# Fitting a minibinder to a HicA toxin

Our target was a HicA family toxin, from a type II toxin-antitoxin system.

Here is the target's sequence: MRLPPELRSITVRELCAALERDGFVLDRQRGSHRVYYNPQDKRRVVIPYHRPGATLPYGTLKGIISDLGWTEEDFKRLKLL

And here is the starting 94-residue minibinder: MKERLSVEEAEELLKAEFRSLRRRARNDELTEEELFAEVDRLAEEAAEYIESSGLSEQEAEELEDRFLRIIARRFLAILNVMEEQREERERRRQ

This is the structural model for those sequences.
Amino acid sequence: MRLPPELRSITVRELCAALERDGFVLDRQRGSHRVYYNPQDKRRVVIPYHRPGATLPYGTLKGIISDLGWTEEDFKRLKLL
Amino acid sequence: MKERLSVEEAEELLKAEFRSLRRRARNDELTEEELFAEVDRLAEEAAEYIESSGLSEQEAEELEDRFLRIIARRFLAILNVMEEQREERERRRQ
């Protein structure tokens, strides 16, 4: 899926907030990484978090979103759009 | 004397490091603390490789993207292996 252009400007911090809105909890934070876990469906993701005010490279962001299974409807629901 | 790795060699070295970590995790030879420390070290080494490569800003961003994707996916896979092992040990204790 090609990401809406507006998503390229979201920060890592905003992505993590969206994860929490989607039912993920911060499972671990060590060093430069956060691990988020959704106990409802057992999805787990790893987020680089050493620069939470920065954006992620496009392919990295797209890969994370693909692994999460988020669609354009989810972007609106999760306040990323 | 150490020659500079090509991008492909650096990428393969990074993948090989994760193969080693995964093997150690499967063999119960890796703690979570060690995994996180190794991932941080590998991410820093990847950043240093990019910084020393003389790449344009765009080329550096593209290479950062490649390395971060490898790290994110391989790290998650190893965490899942370790979580499954922890769950299996818990079942055996019960």
């Amino acid at each position: 899926m090609r990401l809406p252009p507006e998503l390229r400007s979201i920060t890592v911090r905003e992505l993590c907030a969206a994860l929490e809105r989607d039912g993920f909890v911060l499972d671990r934070q060590r060093g430069s990484h956060r691990v988020y876990y959704n106990p409802q469906d057992k999805r787990r993701v790893v987020i680089p978090y050493h620069r939470p005010g920065a954006t992620l490279p496009y392919g990295t962001l797209k890969g994370i979103i693909s692994d999460l299974g988020w669609t354009e409807e989810d972007f609106k629901r999760l306040k990323l759009l | 004397m150490k020659e500079r790795l090509s991008v492909e060699e650096a990428e393969e070295l990074l993948k090989a490091e994760f193969r080693s970590l995964r093997r150690r995790a499967r063999n119960d030879e890796l703690t979570e603390e060690e995994l996180f420390a190794e991932v941080d070290r590998l991410a820093e080494e990847a950043a240093e490789y990019i910084e020393s490569s003389g790449l344009s800003e765009q080329e550096a961003e593209e290479l950062e993207d490649r390395f971060l994707r490898i790290i994110a996916r391989r790290f998650l896979a190893i965490l899942n292996v370790m979580e499954e092992q922890r769950e299996e040990r818990e079942r055996r204790r019960q």

The site spanned target strands carrying R28, R30, H33, V35, R44 to V46 and P48, loops carrying G31, S32 and P57, and helical residues including G59, T60 and D67. The binder faced it with helices 2 and 3.

Every structure and every change in binding you will meet was computed, not measured. A script chose the replacements, and each candidate was made from, and compared with, the best design so far, which I call the parent.

## 1. E32K

E32K in the binder was expected to leave affinity for the target intact. The glutamate, on helix 2, had formed salt bridges with target R28 and R30, whereas lysine only grazed D27. Those bridges were apparently dispensable, or offset by small gains elsewhere. The starting design remained the parent.

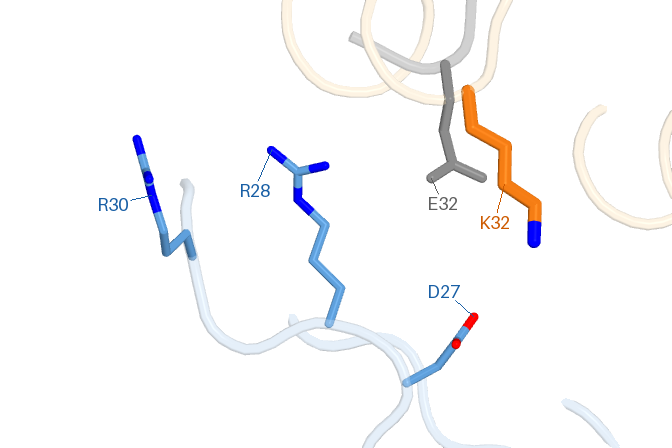
E32K near target D27, R28 and R30, with the old side chain gray, the new one orange and target residues blue. Throughout, dashed lines are the polar contacts of just the one model drawn; the text counts only contacts that most of the models share.

## 2. E64D+E83W

E64D+E83W on helix 3 brought predicted binding down. The shorter aspartate hardly reached target P57, and tryptophan traded a salt bridge with R28 for packing against R44. Either change could have been responsible, and neither was kept.

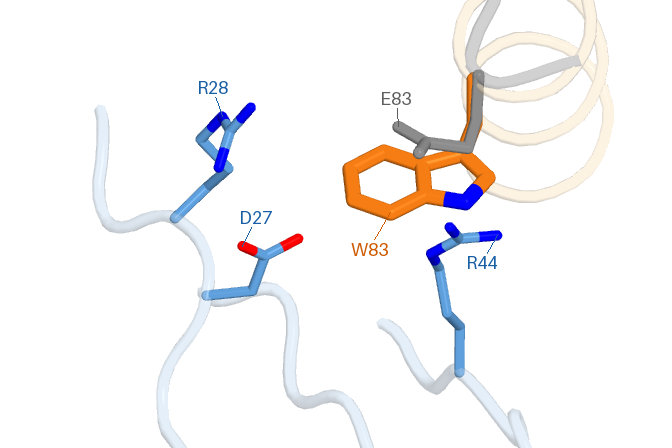
E83W with target D27, R28 and R44.

## 3. A72T

When A72T went into the binder, predicted affinity rose. Alanine, on helix 3, had only brushed target V46. Threonine rested against P48, and the binder's L68 also settled onto P48 and T60. The small branched side chain probably filled spare room, and this candidate became the parent.

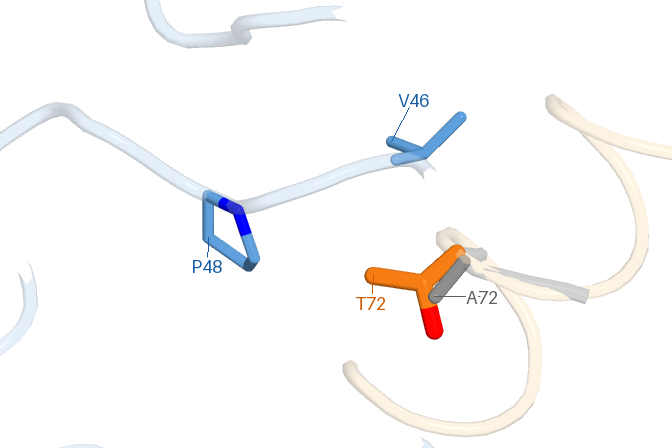
A72T with target V46 and P48.

## 4. L76M

The modelled interaction between the target and the L76M variant suffered. Methionine lay against target R44, V45 and V46 just as leucine had, so the contacts did not explain the loss. Perhaps the branched, less flexible leucine fitted this strand better. It stayed.

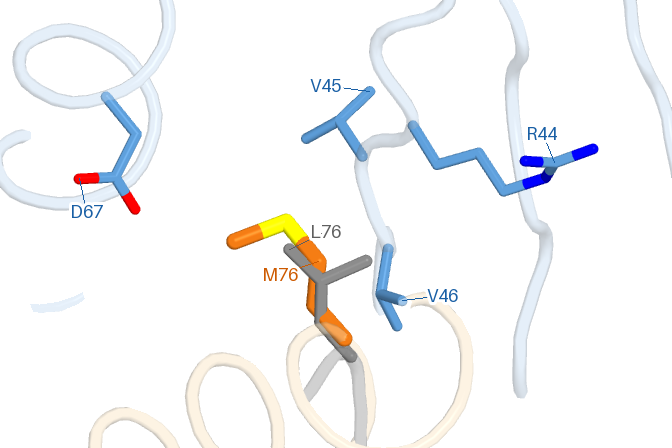
L76M with target R44, V45, V46 and D67.

## 5. E33K+R73L

E33K+R73L was expected to lower affinity. The binder's E33 had skimmed target R30, and its R73 had formed a salt bridge with D67; neither replacement found a steady partner. Losing that bridge or placing lysine near arginine could each have hurt, and the parent stood.

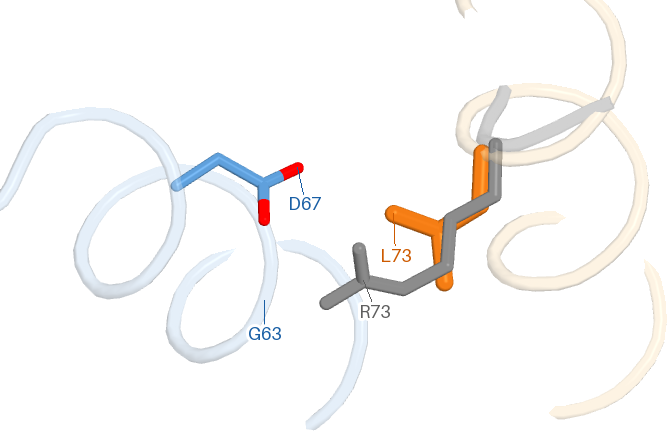
R73L with target G63 and D67.

## 6. F36W

With F36W on the binder, computed binding fell below the parent's. Phenylalanine had nestled against target R28, R30 and V35. Tryptophan added H33, but the binder's D40 lost its hydrogen bond to that histidine and its contact with G31. The larger ring may have crowded its neighbours, and it was dropped.

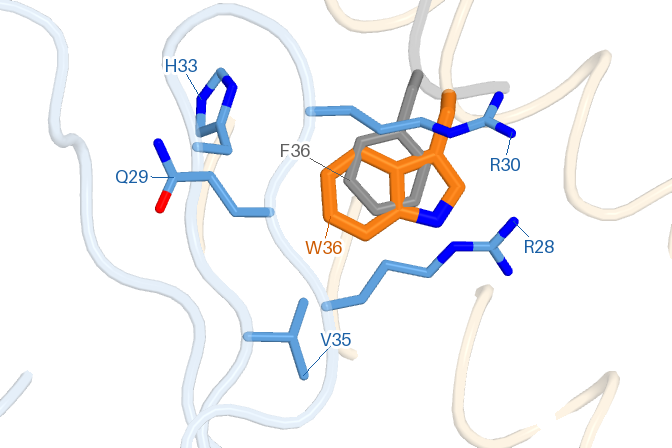
F36W with target R28, Q29, R30, H33 and V35.

## 7. E32A+D40E

When E32A+D40E went in, predicted affinity fell sharply. In the parent, E32 had paired with target R28 and R30, while D40 had hydrogen-bonded to H33 and the S32 backbone. The candidate could not be placed reliably on the target, so its contacts were unknown. Since E32K had been tolerated, I suspected the longer acid at 40, though it was never tested alone. The pair was discarded.

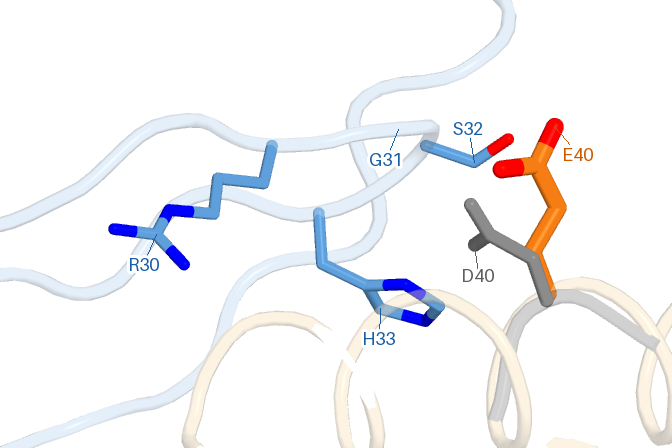
D40E with target R30, G31, S32 and H33, the variant laid onto the parent's pose.

## 8. R73K

The predicted interaction with the R73K variant was essentially unaffected. Lysine preserved the salt bridge to target D67, which suggested that a long, positive side chain was enough here. With no clear gain, arginine stayed.

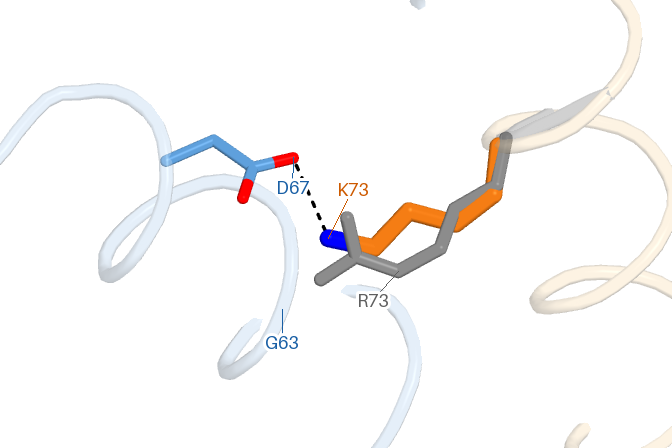
R73K with target G63 and D67.

## 9. E32A+E83I

E32A+E83I was expected to weaken binding. Alanine gave up the salt bridges to target R28 and R30. Isoleucine still leaned on R44 but could not pair with its charge, as E83 had in this parent. The binder's D40 also let go of H33. Removing acids from so basic a surface was a plausible cause, although I could not divide the blame. Neither replacement was kept.

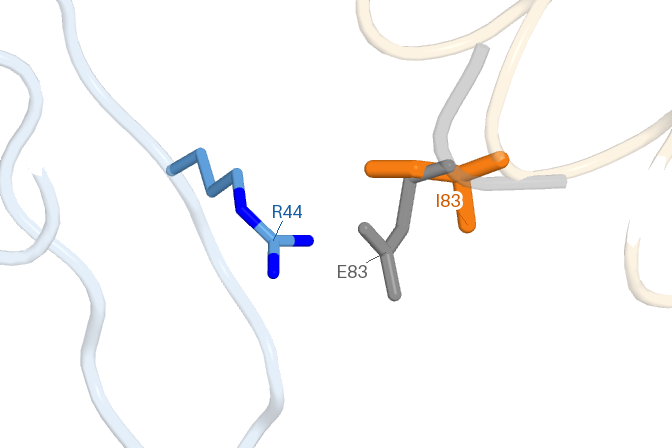
E83I with target R44.

## 10. L68F

L68F on the binder sent predicted binding far below the parent's. Leucine had fitted among target P48, P57 and T60. Phenylalanine kept only a glancing contact with T60, and over on helix 2, D40 lost its bond to H33. The rigid ring was probably too bulky for this niche, so leucine remained.

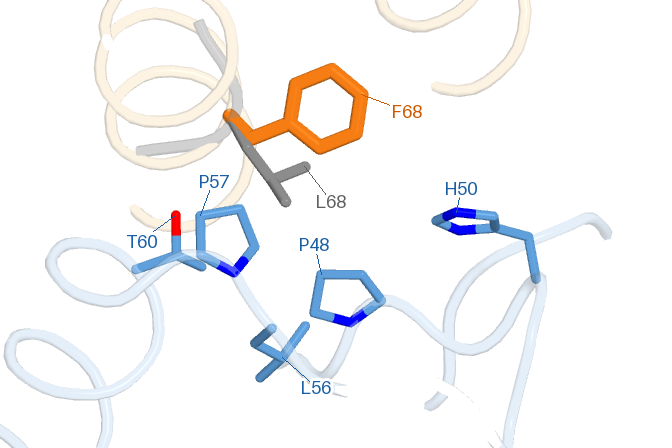
L68F with target P48, H50, L56, P57 and T60.

## 11. A37D

When A37D entered helix 2, modelled affinity rose. Alanine had made no lasting contact, whereas aspartate formed a salt bridge with target R30, and the binder's E33 now lay against that arginine too. An idle position had gained a complementary charge, which likely explained the improvement. This became the parent, carrying A72T+A37D.

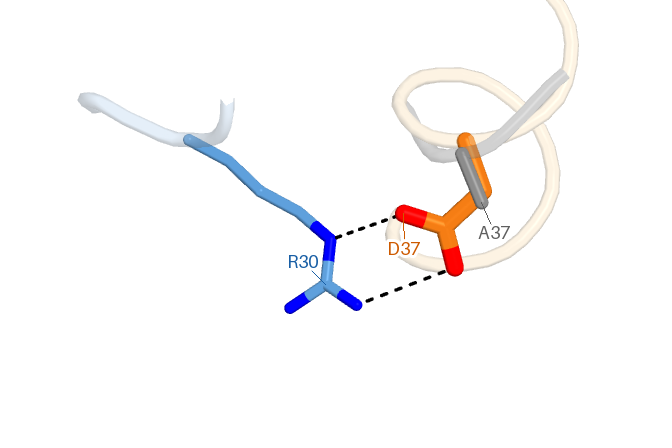
A37D with target R30.

## 12. E33L+R73E

The computed interaction with the E33L+R73E variant suffered. Leucine retained the packing against target R30, without the charge, and glutamate at 73 lost the bridge to D67. As in candidate 5, a favourable charge had gone from both positions, so their effects could not be separated. The parent was unchanged.

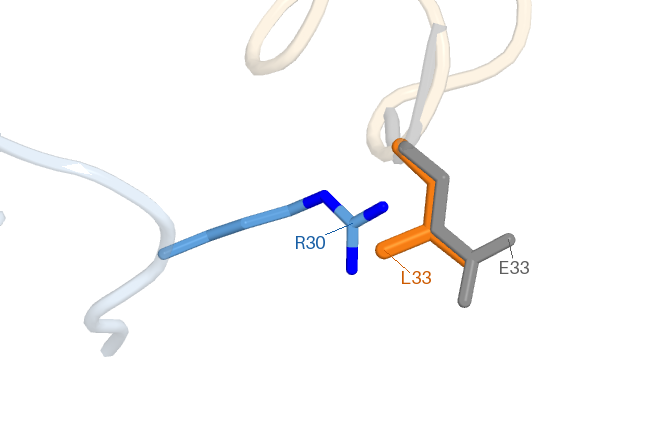
E33L with target R30.

## 13. F36D+D40S

F36D+D40S was expected to leave affinity about where it was. Aspartate at 36 gave up contact with target H33 and V35, but stayed against R28 and R30 and formed a salt bridge with R28. Serine at 40 lost the hydrogen bonds to S32 and H33. The new charge pair may have paid for those losses, but the candidate was not carried forward.

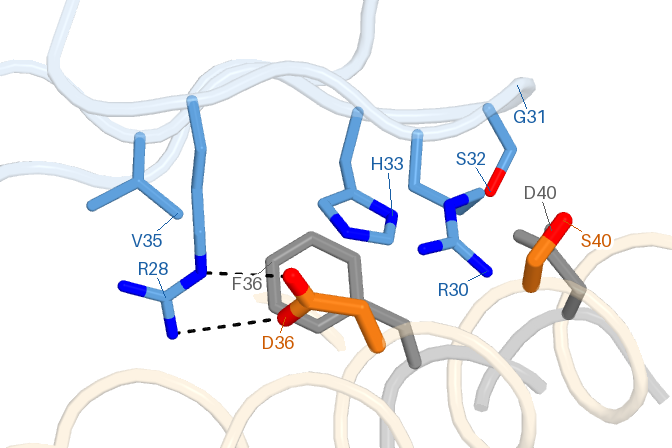
F36D+D40S with target R28, R30, G31, S32, H33 and V35.

## 14. F75L

With F75L on helix 3, predicted binding went down. Leucine still met target H33 and V46, yet the binder's F36 came off V35 and its D37 lost the bridge to R30. A shorter side chain may have supported helix 2 less well. Phenylalanine stayed.

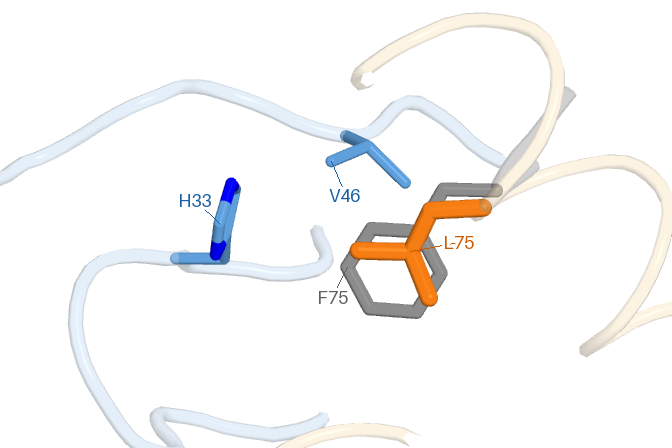
F75L with target H33 and V46.

## 15. R69Q+I71T

When R69Q+I71T went into helix 3, predicted affinity rose. Glutamine lay against target G59 and T60 as arginine had, and threonine, like isoleucine, scarcely reached H33. The contacts therefore offered no explanation. Less positive charge might have suited this basic site, but neither replacement could claim the credit alone. Both joined the parent.

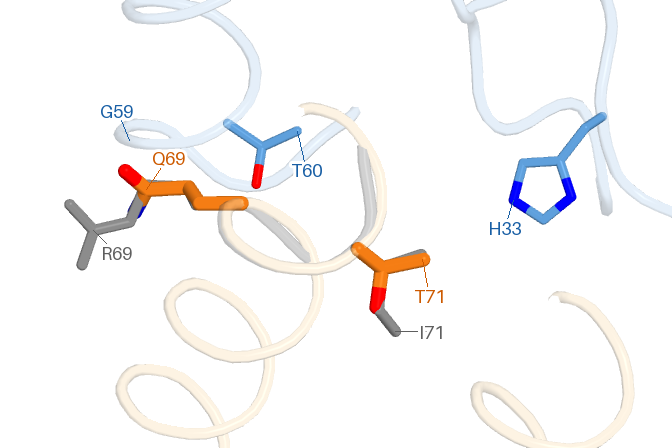
R69Q+I71T with target H33, G59 and T60.

## 16. F36S

The modelled interaction with the F36S variant weakened. Serine hydrogen-bonded to the backbone of target R30 but left R28 and V35, and the binder's N80 lost its bond to R44. Unlike the aspartate in candidate 13, serine offered no charge to compensate for the missing ring, which may explain the difference. It was not kept.

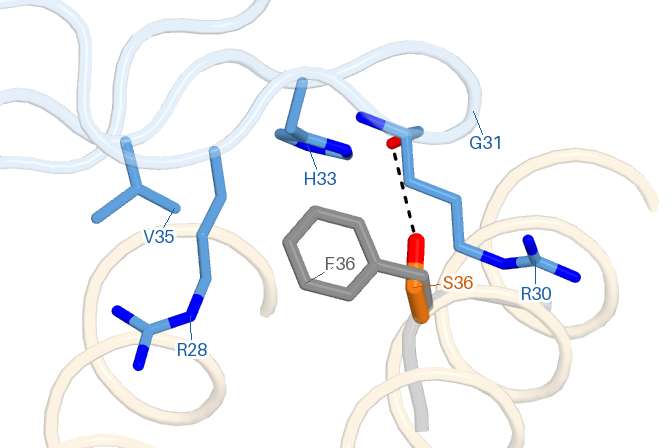
F36S with target R28, R30, G31, H33 and V35.

## 17. F75M

F75M was expected to preserve affinity. Methionine maintained the packing on target H33 and V46, and the binder's F36 gained contact with H33. Given the result with leucine, reach seemed to matter more here than an aromatic ring. The parent kept F75.

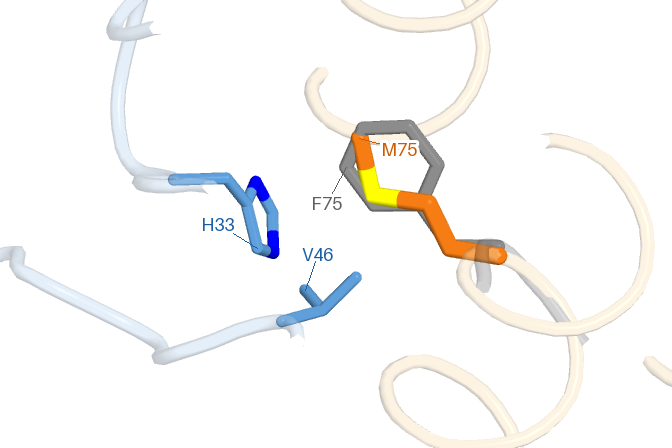
F75M with target H33 and V46.

## 18. V39Q

V39Q on helix 2 took computed binding down. Valine had been at the fringe of target H33, and glutamine packed against it and made a hydrogen bond. However, the binder's D40 lost its bonds to S32 and H33, and F75 lost contact with H33. The new bond seemed to displace more than it added, so valine stayed.

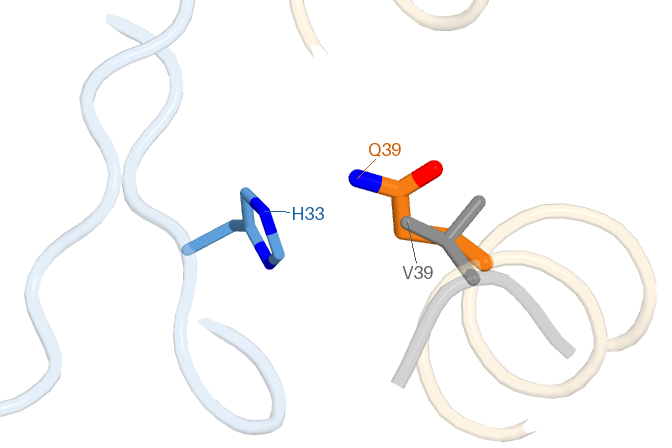
V39Q with target H33.

## 19. A43D

When A43D went into helix 2, predicted affinity held. Alanine had had no stable partner, while aspartate hydrogen-bonded to target H33, and the binder's F36 and V39 also closed onto that residue. The cost of taking a charge out of water may have cancelled the gain. The parent was retained.

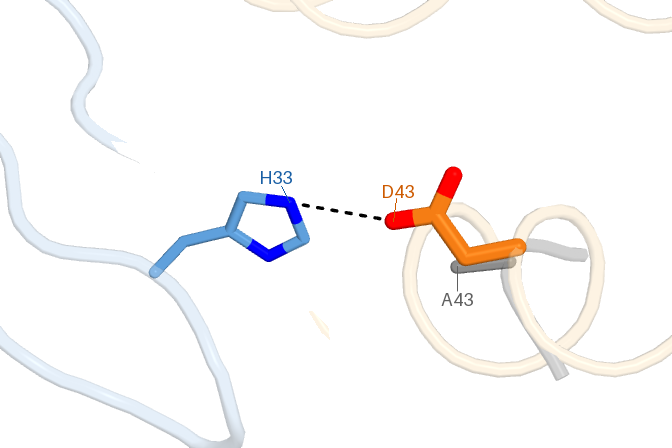
A43D with target H33.

## What this target wants from a binder

The best design overall was candidate 15, carrying A37D+R69Q+I71T+A72T. Its predicted binding was far better than the starting design's, and its interface was modelled with confidence.

Here is its sequence: MKERLSVEEAEELLKAEFRSLRRRARNDELTEEELFDEVDRLAEEAAEYIESSGLSEQEAEELEDRFLQITTRRFLAILNVMEEQREERERRRQ

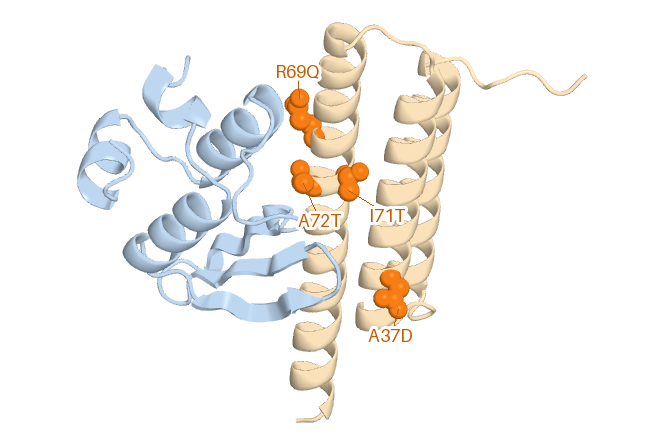
The final complex, with the target pale blue, the binder pale orange and side chains that differ from the start as orange spheres.

On the binder's helix 3, the predictions favoured closely sized packing: leucine at 68 among target P48, P57 and T60, threonine at 72 against P48, phenylalanine or methionine at 75 against H33 and V46, and leucine at 76 along R44 to V46. Arginine or lysine at 73 suited target D67, and Q69 and T71 were favoured as a pair. The binder's D65, bonded to G59 and T60, L79 on V35, and N80, bonded to R44, also contributed contacts but were never varied.

On helix 2, the predictions favoured aspartate at 37 facing target R30, phenylalanine at 36 across R28, R30 and V35, and aspartate at 40 beside S32 and H33, although F36D+D40S was a comparable alternative. The acid at 32 was negotiable on its own.

They argued against larger rings at binder positions 36 and 68, serine at 36, leucine at 75, methionine at 76 and glutamine at 39. Less certainly, because these came in pairs, they discouraged lengthening D40 or removing the native charges at 33, 73 and 83. Extra contacts with target H33 brought no predicted gain, and designs in which they displaced D40's hydrogen bond fared worse.